# A helical minibinder against a Hymenobacter rhodanese-like domain

A methionine opens the target chain, offering a flexible, nonpolar side chain beside a patch of strand residues. The target is a rhodanese-like domain-containing protein from Hymenobacter, possibly a single domain of it. All structures and binding effects here are computed, and nothing is measured.

Target sequence: MVVLDVRTPEEFSTGHLRGAQNLNFRDPNFPSLLAGLDTTKTYVLYCASGNRSGKASVLMQEKGFRKLVNAGAYKDLKAAGVKTE

Starting binder, 86 residues: SEETFYEMFYDVNLFFEIIYVRLKKESPKAQRAVEKLVKIANKIFKKARLRGGELTERERRILERIWERIVRIYQRAQKEAEERNQ

This is the structural model for those sequences.
């Protein structure tokens, strides 16, 4: 399982889920960055509101990823007690 | 191996923590189904830990099936929630 934080690097640096990998959805190269990912793994995506992670999930489905979970907003995950760093 | 055990243990429990927030709000039925599967997975992990922290091949396959079912339950609950909001 891989946890993807699809927020900007600035947002990521202010706090993120423990062990999350940052993959900036707003990067023009985001589709190309997906080519380095193992399509057989489960990916759990979150962002600030859930909007970017939803859009990223759709794009990843188009690229052949099948085990995708939109986990929604970072603030809700943090408030629920998911560990951050 | 012991590393594989800890990876699967952390993945299942972290995944449940992450999805619990949305499941509780969107589908209490789906949340209960996932909770049951996580309890089954944790019983397997407990038995393996008592044996020194190695999973058998059969236990690994069962945990993989549980994992896939949890993902599918969550995806279905999300799709149904989106359909209700259309």
């Amino acid at each position: 399982m891989v946890v993807l934080d699809v927020r900007t690097p600035e947002e990521f640096s202010t706090g993120h889920l423990r062990g999350a990998q940052n993959l900036n959805f707003r990067d023009p190269n985001f589709p190309s960055l997906l080519a380095g990912l193992d399509t057989t793994k489960t990916y759990v995506l979150y962002c600030a509101s859930g909007n970017r992670s939803g859009k990223a999930s759709v794009l990843m489905q188009e690229k052949g990823f099948r085990k995708l979970v939109n986990a929604g907003a970072y603030k809700d995950l943090k408030a629920a007690g998911v560990k951050t760093e | 191996s012991e590393e594989t055990f800890y990876e699967m243990f952390y993945d299942v429990n972290l995944f449940f923590e992450i999805i619990y927030v949305r499941l509780k709000k969107e589908s209490p039925k789906a949340q209960r189904a996932v909770e049951k599967l996580v309890k089954i997975a944790n019983k397997i992990f407990k038995k393996a830990r008592l044996r020194g922290g190695e999973l058998t091949e059969r236990e690994r396959r069962i945990l993989e099936r549980i994992w896939e079912r949890i993902v599918r339950i969550y995806q279905r609950a999300q799709k149904e929630a989106e359909e209700r909001n259309q």

In the starting model, binder helices 1 and 3 form the interface, with D11, L14, F15 and W67 gathered around target M1. Target residues are always marked as such; all other residues, and all mutations, belong to the binder.

## The methionine patch and the neighbouring strand

Trial 1. Should the binder carry F to S at position 15, its predicted affinity falls. F15 lies against target M1, V44 and V69, whereas the serine variant has no reliable placement. A small hydroxyl side chain probably covers this nonpolar patch poorly.

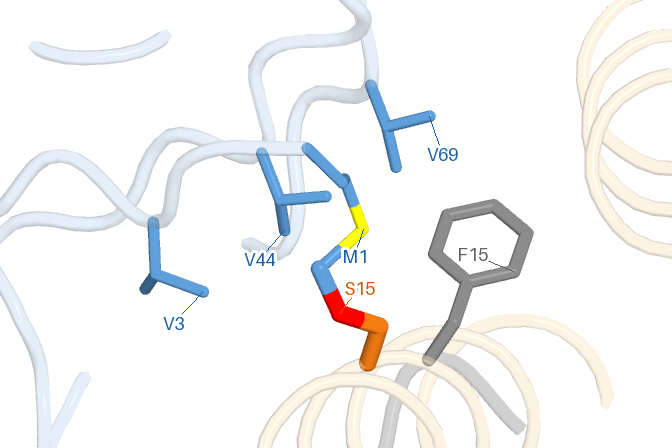
F to S at position 15, with the old side chain gray, the new one orange, and target M1, V3, V44 and V69 blue. The close-ups each come from a single predicted structure, whose polar contacts are dashed; some don't hold up in repeat predictions, and the text doesn't count them.

Trial 2. The variant with E to A at positions 17 and 68 is impaired in modelled binding. E17 only grazes target V82, while E68 forms a salt bridge with target K67. Alanine cannot pair with lysine, but the new complex is too uncertain to assign blame.

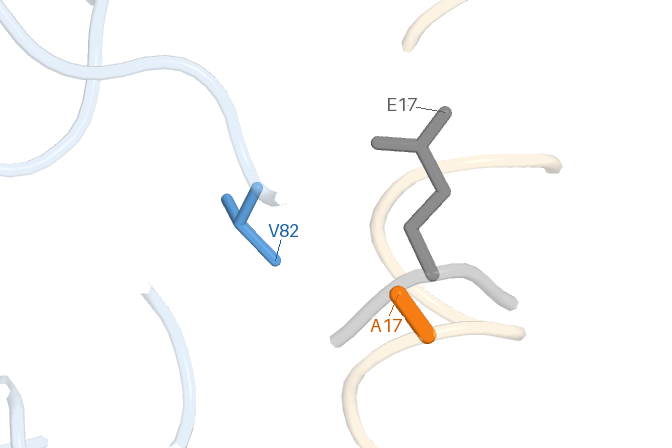
E to A at position 17, beside target V82.

Trial 3. R to M at position 22, with Q to L at position 78, appears to weaken predicted binding. Both original residues hydrogen-bond to the backbone of target N70. Their nonpolar replacements lack suitable groups, which may be why no convincing arrangement emerges.

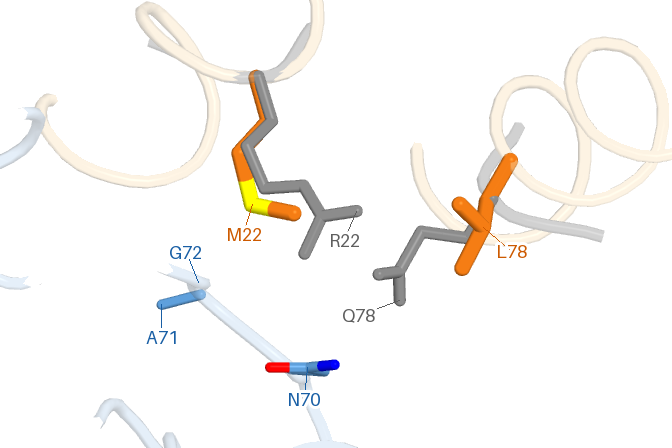
R to M at position 22 and Q to L at position 78, near target N70, A71 and G72.

Trial 4. Once R to V at position 22 and E to N at position 68 are in the sequence, computed affinity is much higher. V22 keeps the contact with target A71 without arginine's bond to target N70, and N68 holds target K67 by a hydrogen bond instead of a salt bridge. I19 now meets target V69, V21 reaches target L77, and K25 pairs with target D76. Meanwhile F15 leaves target V69, and Q75 and Q78 lose backbone bonds to target L68 and N70. Helix 1 may be settling more snugly. This becomes the working design.

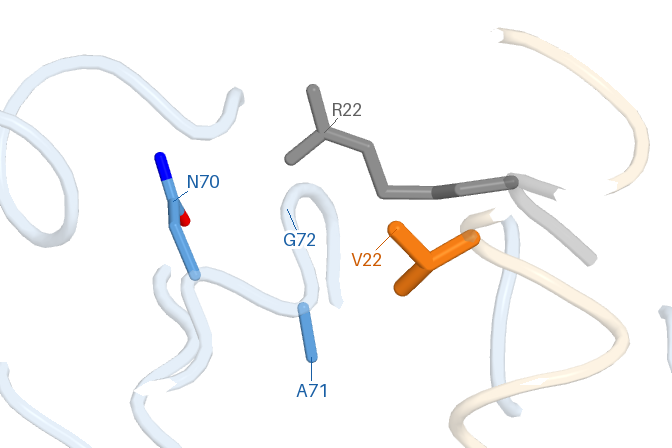
R to V at position 22, near target N70, A71 and G72.

## Around the target's first residue

Trial 5. Should the binder carry F to W at position 15, V to D at position 21 and W to F at position 67, expected affinity drops sharply. No dependable complex results. Tryptophan could crowd target M1 and V44, aspartate brings charge to nonpolar target L77 and A80, and phenylalanine cannot hydrogen-bond to target T42.

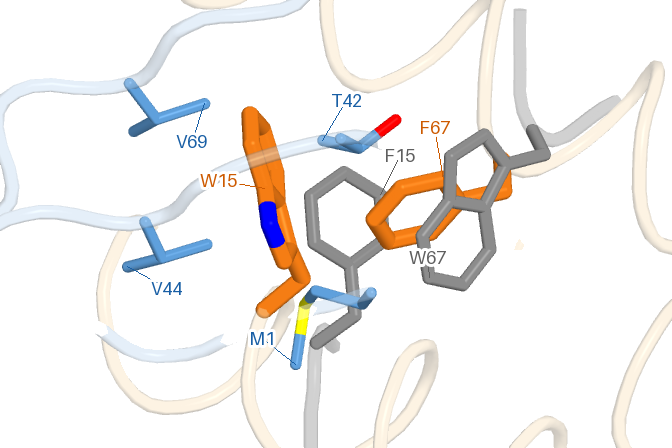
F to W at position 15 and W to F at position 67, with target M1, T42, V44 and V69.

Trial 6. The variant with E to Q at position 3, F to L at position 15 and Q to E at position 78 is greatly improved in predicted binding. L15 keeps target M1 but releases target V44, E78 brushes target N70, and position 3 remains without a lasting contact. D11 engages target M1 through packing and a backbone hydrogen bond, I18 gains target A71, and the K25 salt bridge goes. The smaller leucine might ease the fit around the methionine, though its effect is not isolated. All three mutations carry forward.

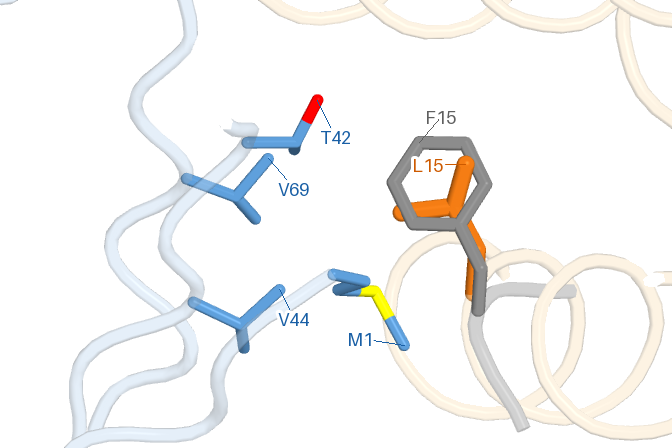
F to L at position 15, with target M1, T42, V44 and V69.

Trial 7. L to I at position 14 appears to impair modelled binding severely. Both isomers rest on target M1, so the contacts do not explain the loss. Branching next to the backbone may suit this helical position poorly.

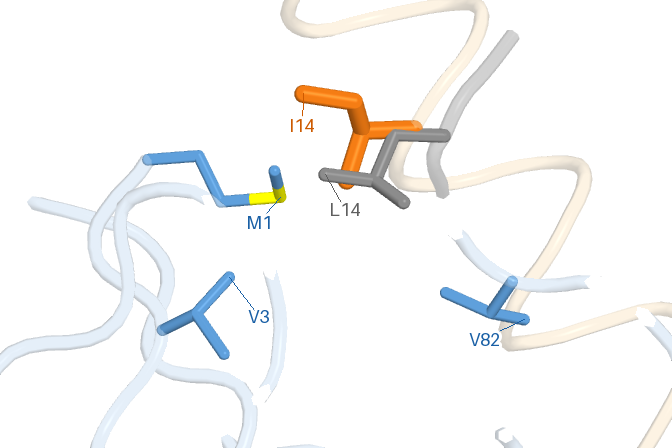
L to I at position 14, with target M1, V3 and V82.

## Helix 3 and the start of helix 1

Trial 8. Once Y to F at position 10, W to F at position 67 and Y to R at position 74 are in place, predicted affinity is much lower. F67 still covers target M1 and T42 but lacks the indole NH to bond with that threonine. R74 preserves tyrosine's contacts, and position 10 loses a faint touch on target R18. I19 leaves target V69, while Q75 gains a backbone bond to target L68. The missing indole bond is one plausible cause.

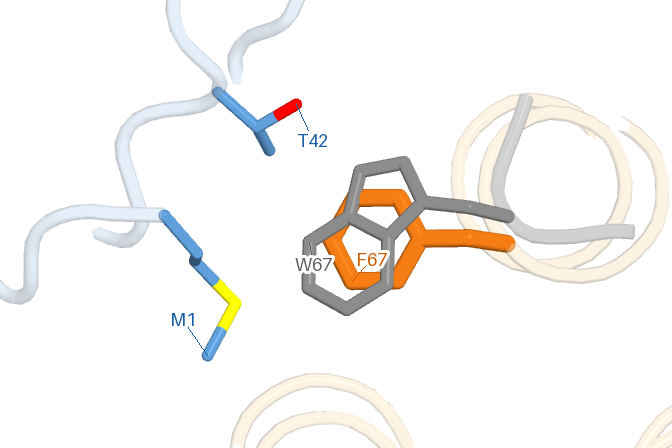
W to F at position 67, with target M1 and T42.

Trial 9. Should the binder carry Q to Y at position 75, its computed affinity falls. Y75 retains the hydrogen bond to the backbone of target R66 and adds one to that of target L68, so the contacts leave the decline unexplained.

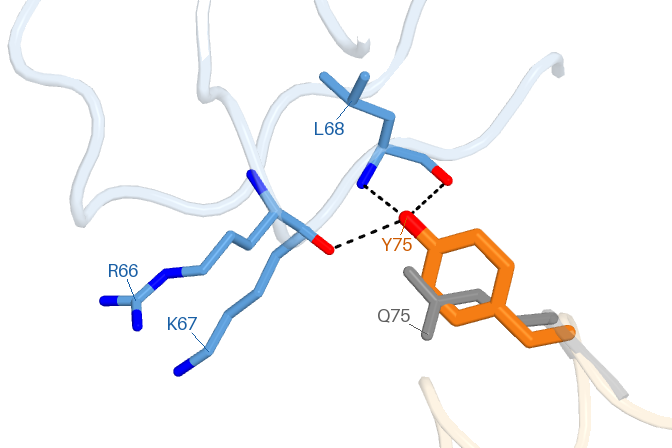
Q to Y at position 75, along target R66, K67 and L68.

Trial 10. Binding-wise, the variant with L to S at position 14 is predicted to be impaired. Serine hardly reaches target M1, and D11 also stops packing there. The methionine seems to need a longer neighbour.

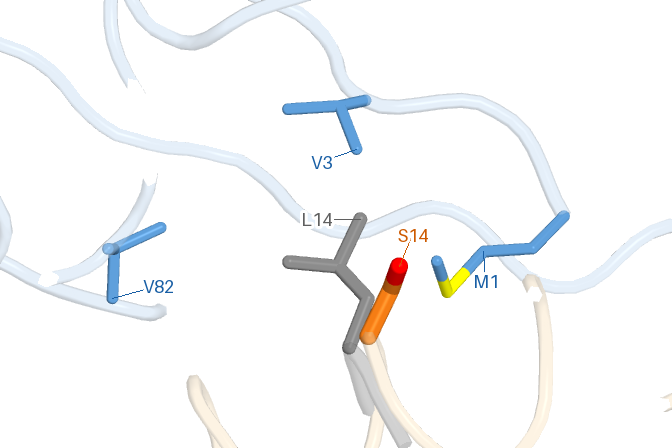
L to S at position 14, with target M1, V3 and V82.

Trial 11. D to E at position 11, with Y to M at position 74, appears to damage computed binding heavily. D11 bonds to the backbone of target M1, and Y74 lies on target V69 while bonding to the backbone of target N70. The variant cannot be placed with confidence; either the longer acid or the loss of tyrosine could be responsible.

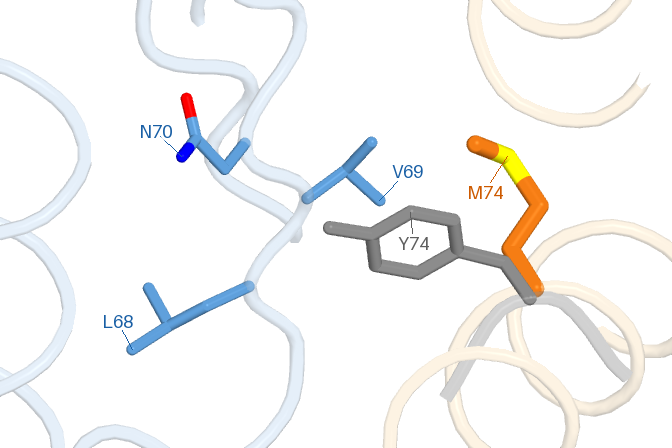
Y to M at position 74, along target L68, V69 and N70.

Trial 12. Once L to Q at position 14, Y to V at position 74 and E to D at position 78 are in the sequence, expected affinity is far lower. The binding geometry becomes uncertain. Q14 adds polarity beside target M1, and the shorter V74 and D78 may fail to reach target V69 and N70.

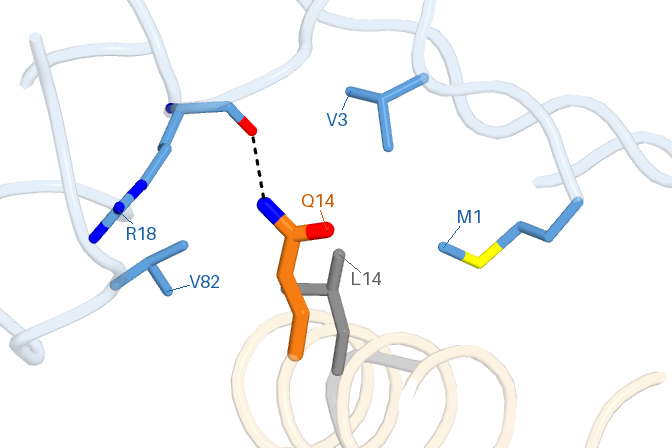
L to Q at position 14, with target M1, V3, R18 and V82.

Trial 13. Should the binder carry V to I at position 71, its predicted affinity rises. Both residues lean on target K67, and D11 loses its packing against target M1. The extra carbon may better cover the lysine's hydrocarbon stem. I71 joins the working design.

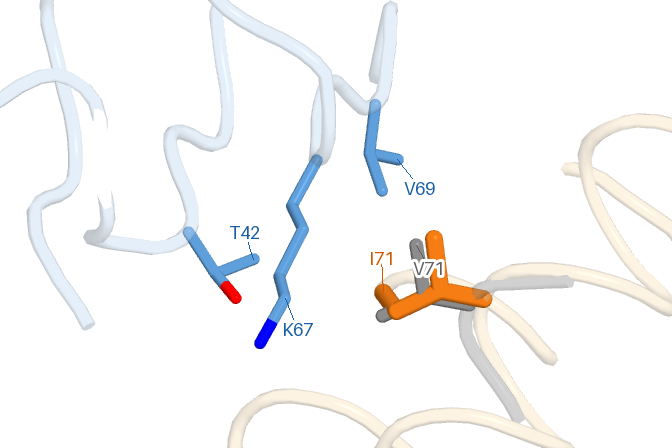
V to I at position 71, with target T42, K67 and V69.

## Helix 1 and the target's C-terminal end

Trial 14. The variant with V to Y at position 12, L to Q at position 14 and Q to L at position 31 is improved in modelled binding. Q14 stays against target M1 and adds a hydrogen bond to the backbone of target R18, suggesting that it supplies both reach and a useful polar tip. Positions 12 and 31, the latter on helix 2, make no persistent target contact. E17 gains a backbone bond to target K83, D11 packs against target M1 again, I18 trades target A71 for target L17, and I19 loosens from target V69. All three mutations are kept. Q14 also features in the losing trial 12, so its companions matter.

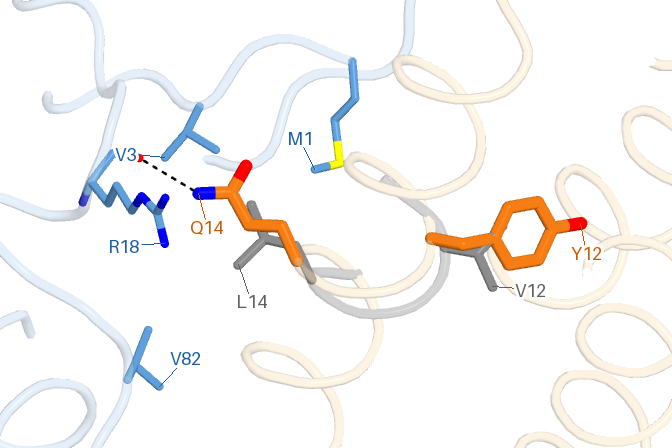
L to Q at position 14 and V to Y at position 12, with target M1, V3, R18 and V82.

Trial 15. L to M at position 15, with E to R at position 17, appears to weaken predicted binding greatly. M15 spreads across target M1, V44 and V69, but R17 only skims target G81 and V82 and lacks glutamate's bond to target K83. I18 also leaves target L17. These losses may outweigh the added packing.

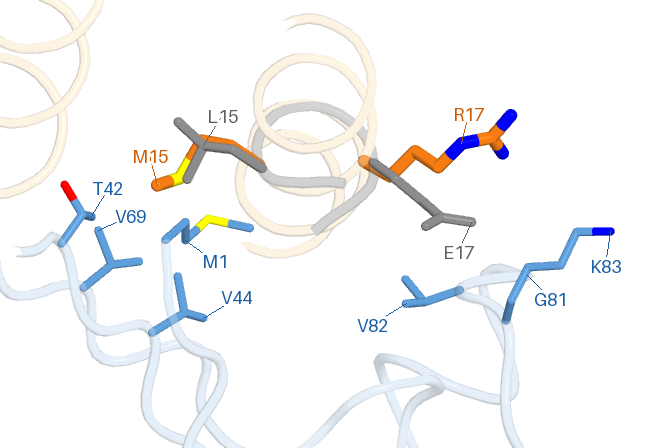
L to M at position 15 and E to R at position 17, with target M1, V44, V69, V82 and K83.

Trial 16. Once E to D at position 17, V to L at position 21 and V to I at position 22 are present, computed affinity is lower. D17 falls short of the target, L21 keeps target A80 but loses target L77, and I22 only brushes target V69, N70 and A71. I18 shifts from target L17 to target A71, while Q75 and E78 lose backbone bonds to target L68 and N70. The larger side chains may prop the helices away.

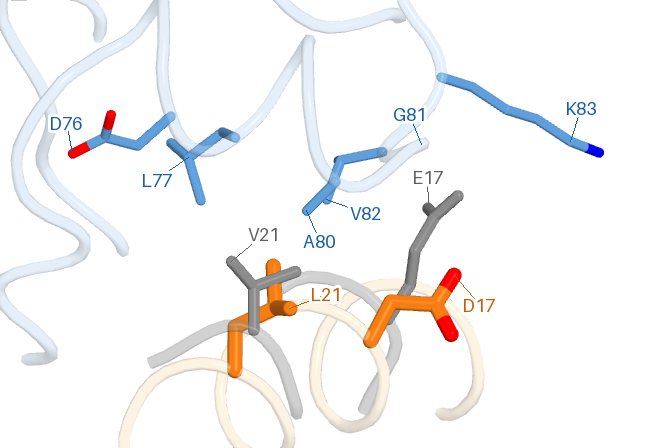
V to L at position 21 and E to D at position 17, with target L77, A80, V82 and K83.

Trial 17. Should the binder carry D to S at position 11 and V to M at position 21, its modelled affinity falls steeply. S11 gives up the backbone bond and most contact with target M1, and M21 misses target L77. E17 and I18 disengage from target K83 and L17, respectively. Either mutation could drive the loss.

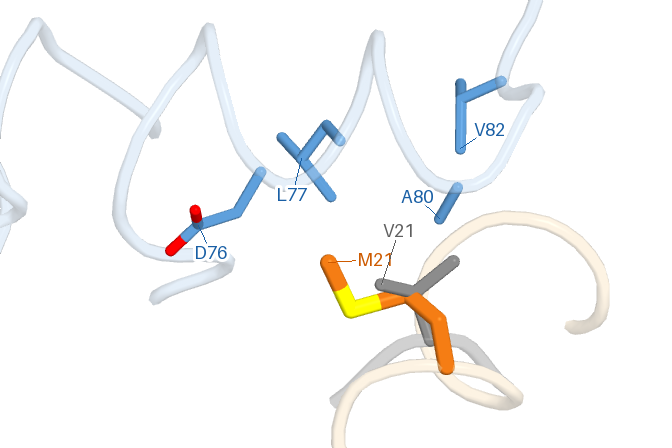
V to M at position 21, with target D76, L77, A80 and V82.

Trial 18. The variant with E to Q at position 17, I to M at position 19 and N to E at position 68 is impaired in predicted binding. M19 settles on target V69 and E68 restores the salt bridge with target K67. However, Q17 keeps only target V82, and I18 exchanges target L17 for target A71. A neutral amide may be a poorer partner than a carboxylate for the backbone of target K83.

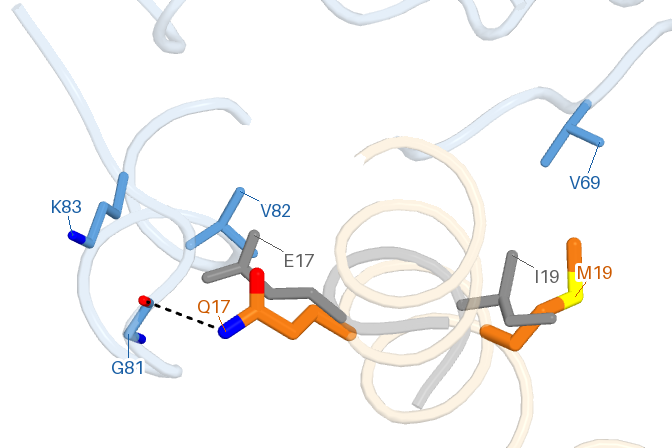
E to Q at position 17 and I to M at position 19, with target V69, G81, V82 and K83.

Trial 19. Combining I to V at position 19, V to T at position 21 and E to Q at position 78 appears to reduce computed affinity. V19 loses a marginal contact with target V69, while T21 and Q78 keep their predecessors' partners. E17 and I18 again release target K83 and L17. Threonine's hydroxyl may sit poorly against nonpolar target L77 and A80.

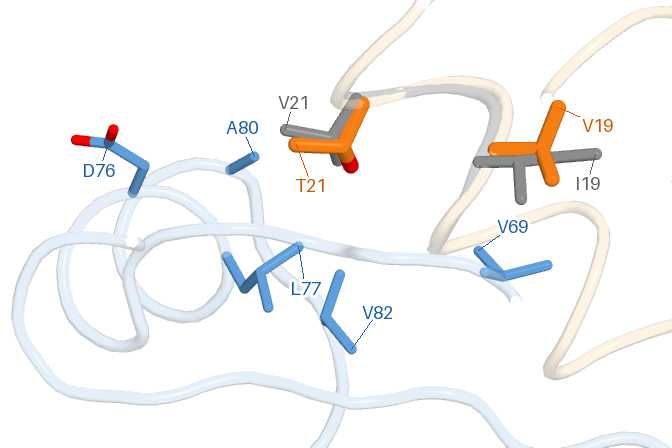
V to T at position 21 and I to V at position 19, with target V69, L77 and A80.

## The whole interface

The best design is the working design from trial 14, combining the mutations of trials 4, 6, 13 and 14. It is predicted to bind far better than the start, with a confidently modelled interface.

Final binder: SEQTFYEMFYDYNQLFEIIYVVLKKESPKALRAVEKLVKIANKIFKKARLRGGELTERERRILERIWNRIIRIYQRAEKEAEERNQ

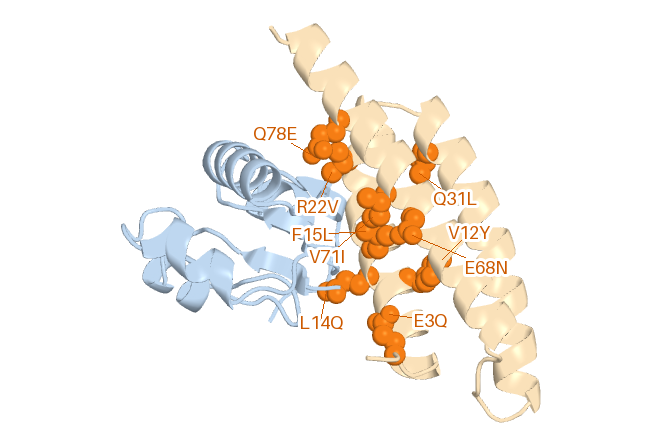
The final complex, with the target pale blue, the binder pale orange and side chains that differ from the start as orange spheres.

The predictions favor enclosing target M1 with a short acid at position 11, glutamine at 14, leucine at 15 and tryptophan at 67, combining nonpolar cover with hydrogen bonds. Further along helix 1, they favor glutamate at 17 for the backbone of target K83, and compact nonpolar residues: I18 on target L17 and V44, V21 on target L77 and A80, and V22 on target A71. On helix 3, N68 and I71 meet target K67, while the polar groups of Y74, Q75 and E78 suit the strand backbone at target R66, L68 and N70.

Single mutations argue against serine at 14 or 15, isoleucine at 14 and tyrosine at 75. Combined mutations suggest, less firmly, keeping D11, E17, W67 and Y74, and avoiding larger or polar residues at 21. Overall, the models favor close-fitting nonpolar side chains bordered by hydrogen bonds to the target backbone, with no assured gain from extra bulk or an added salt bridge.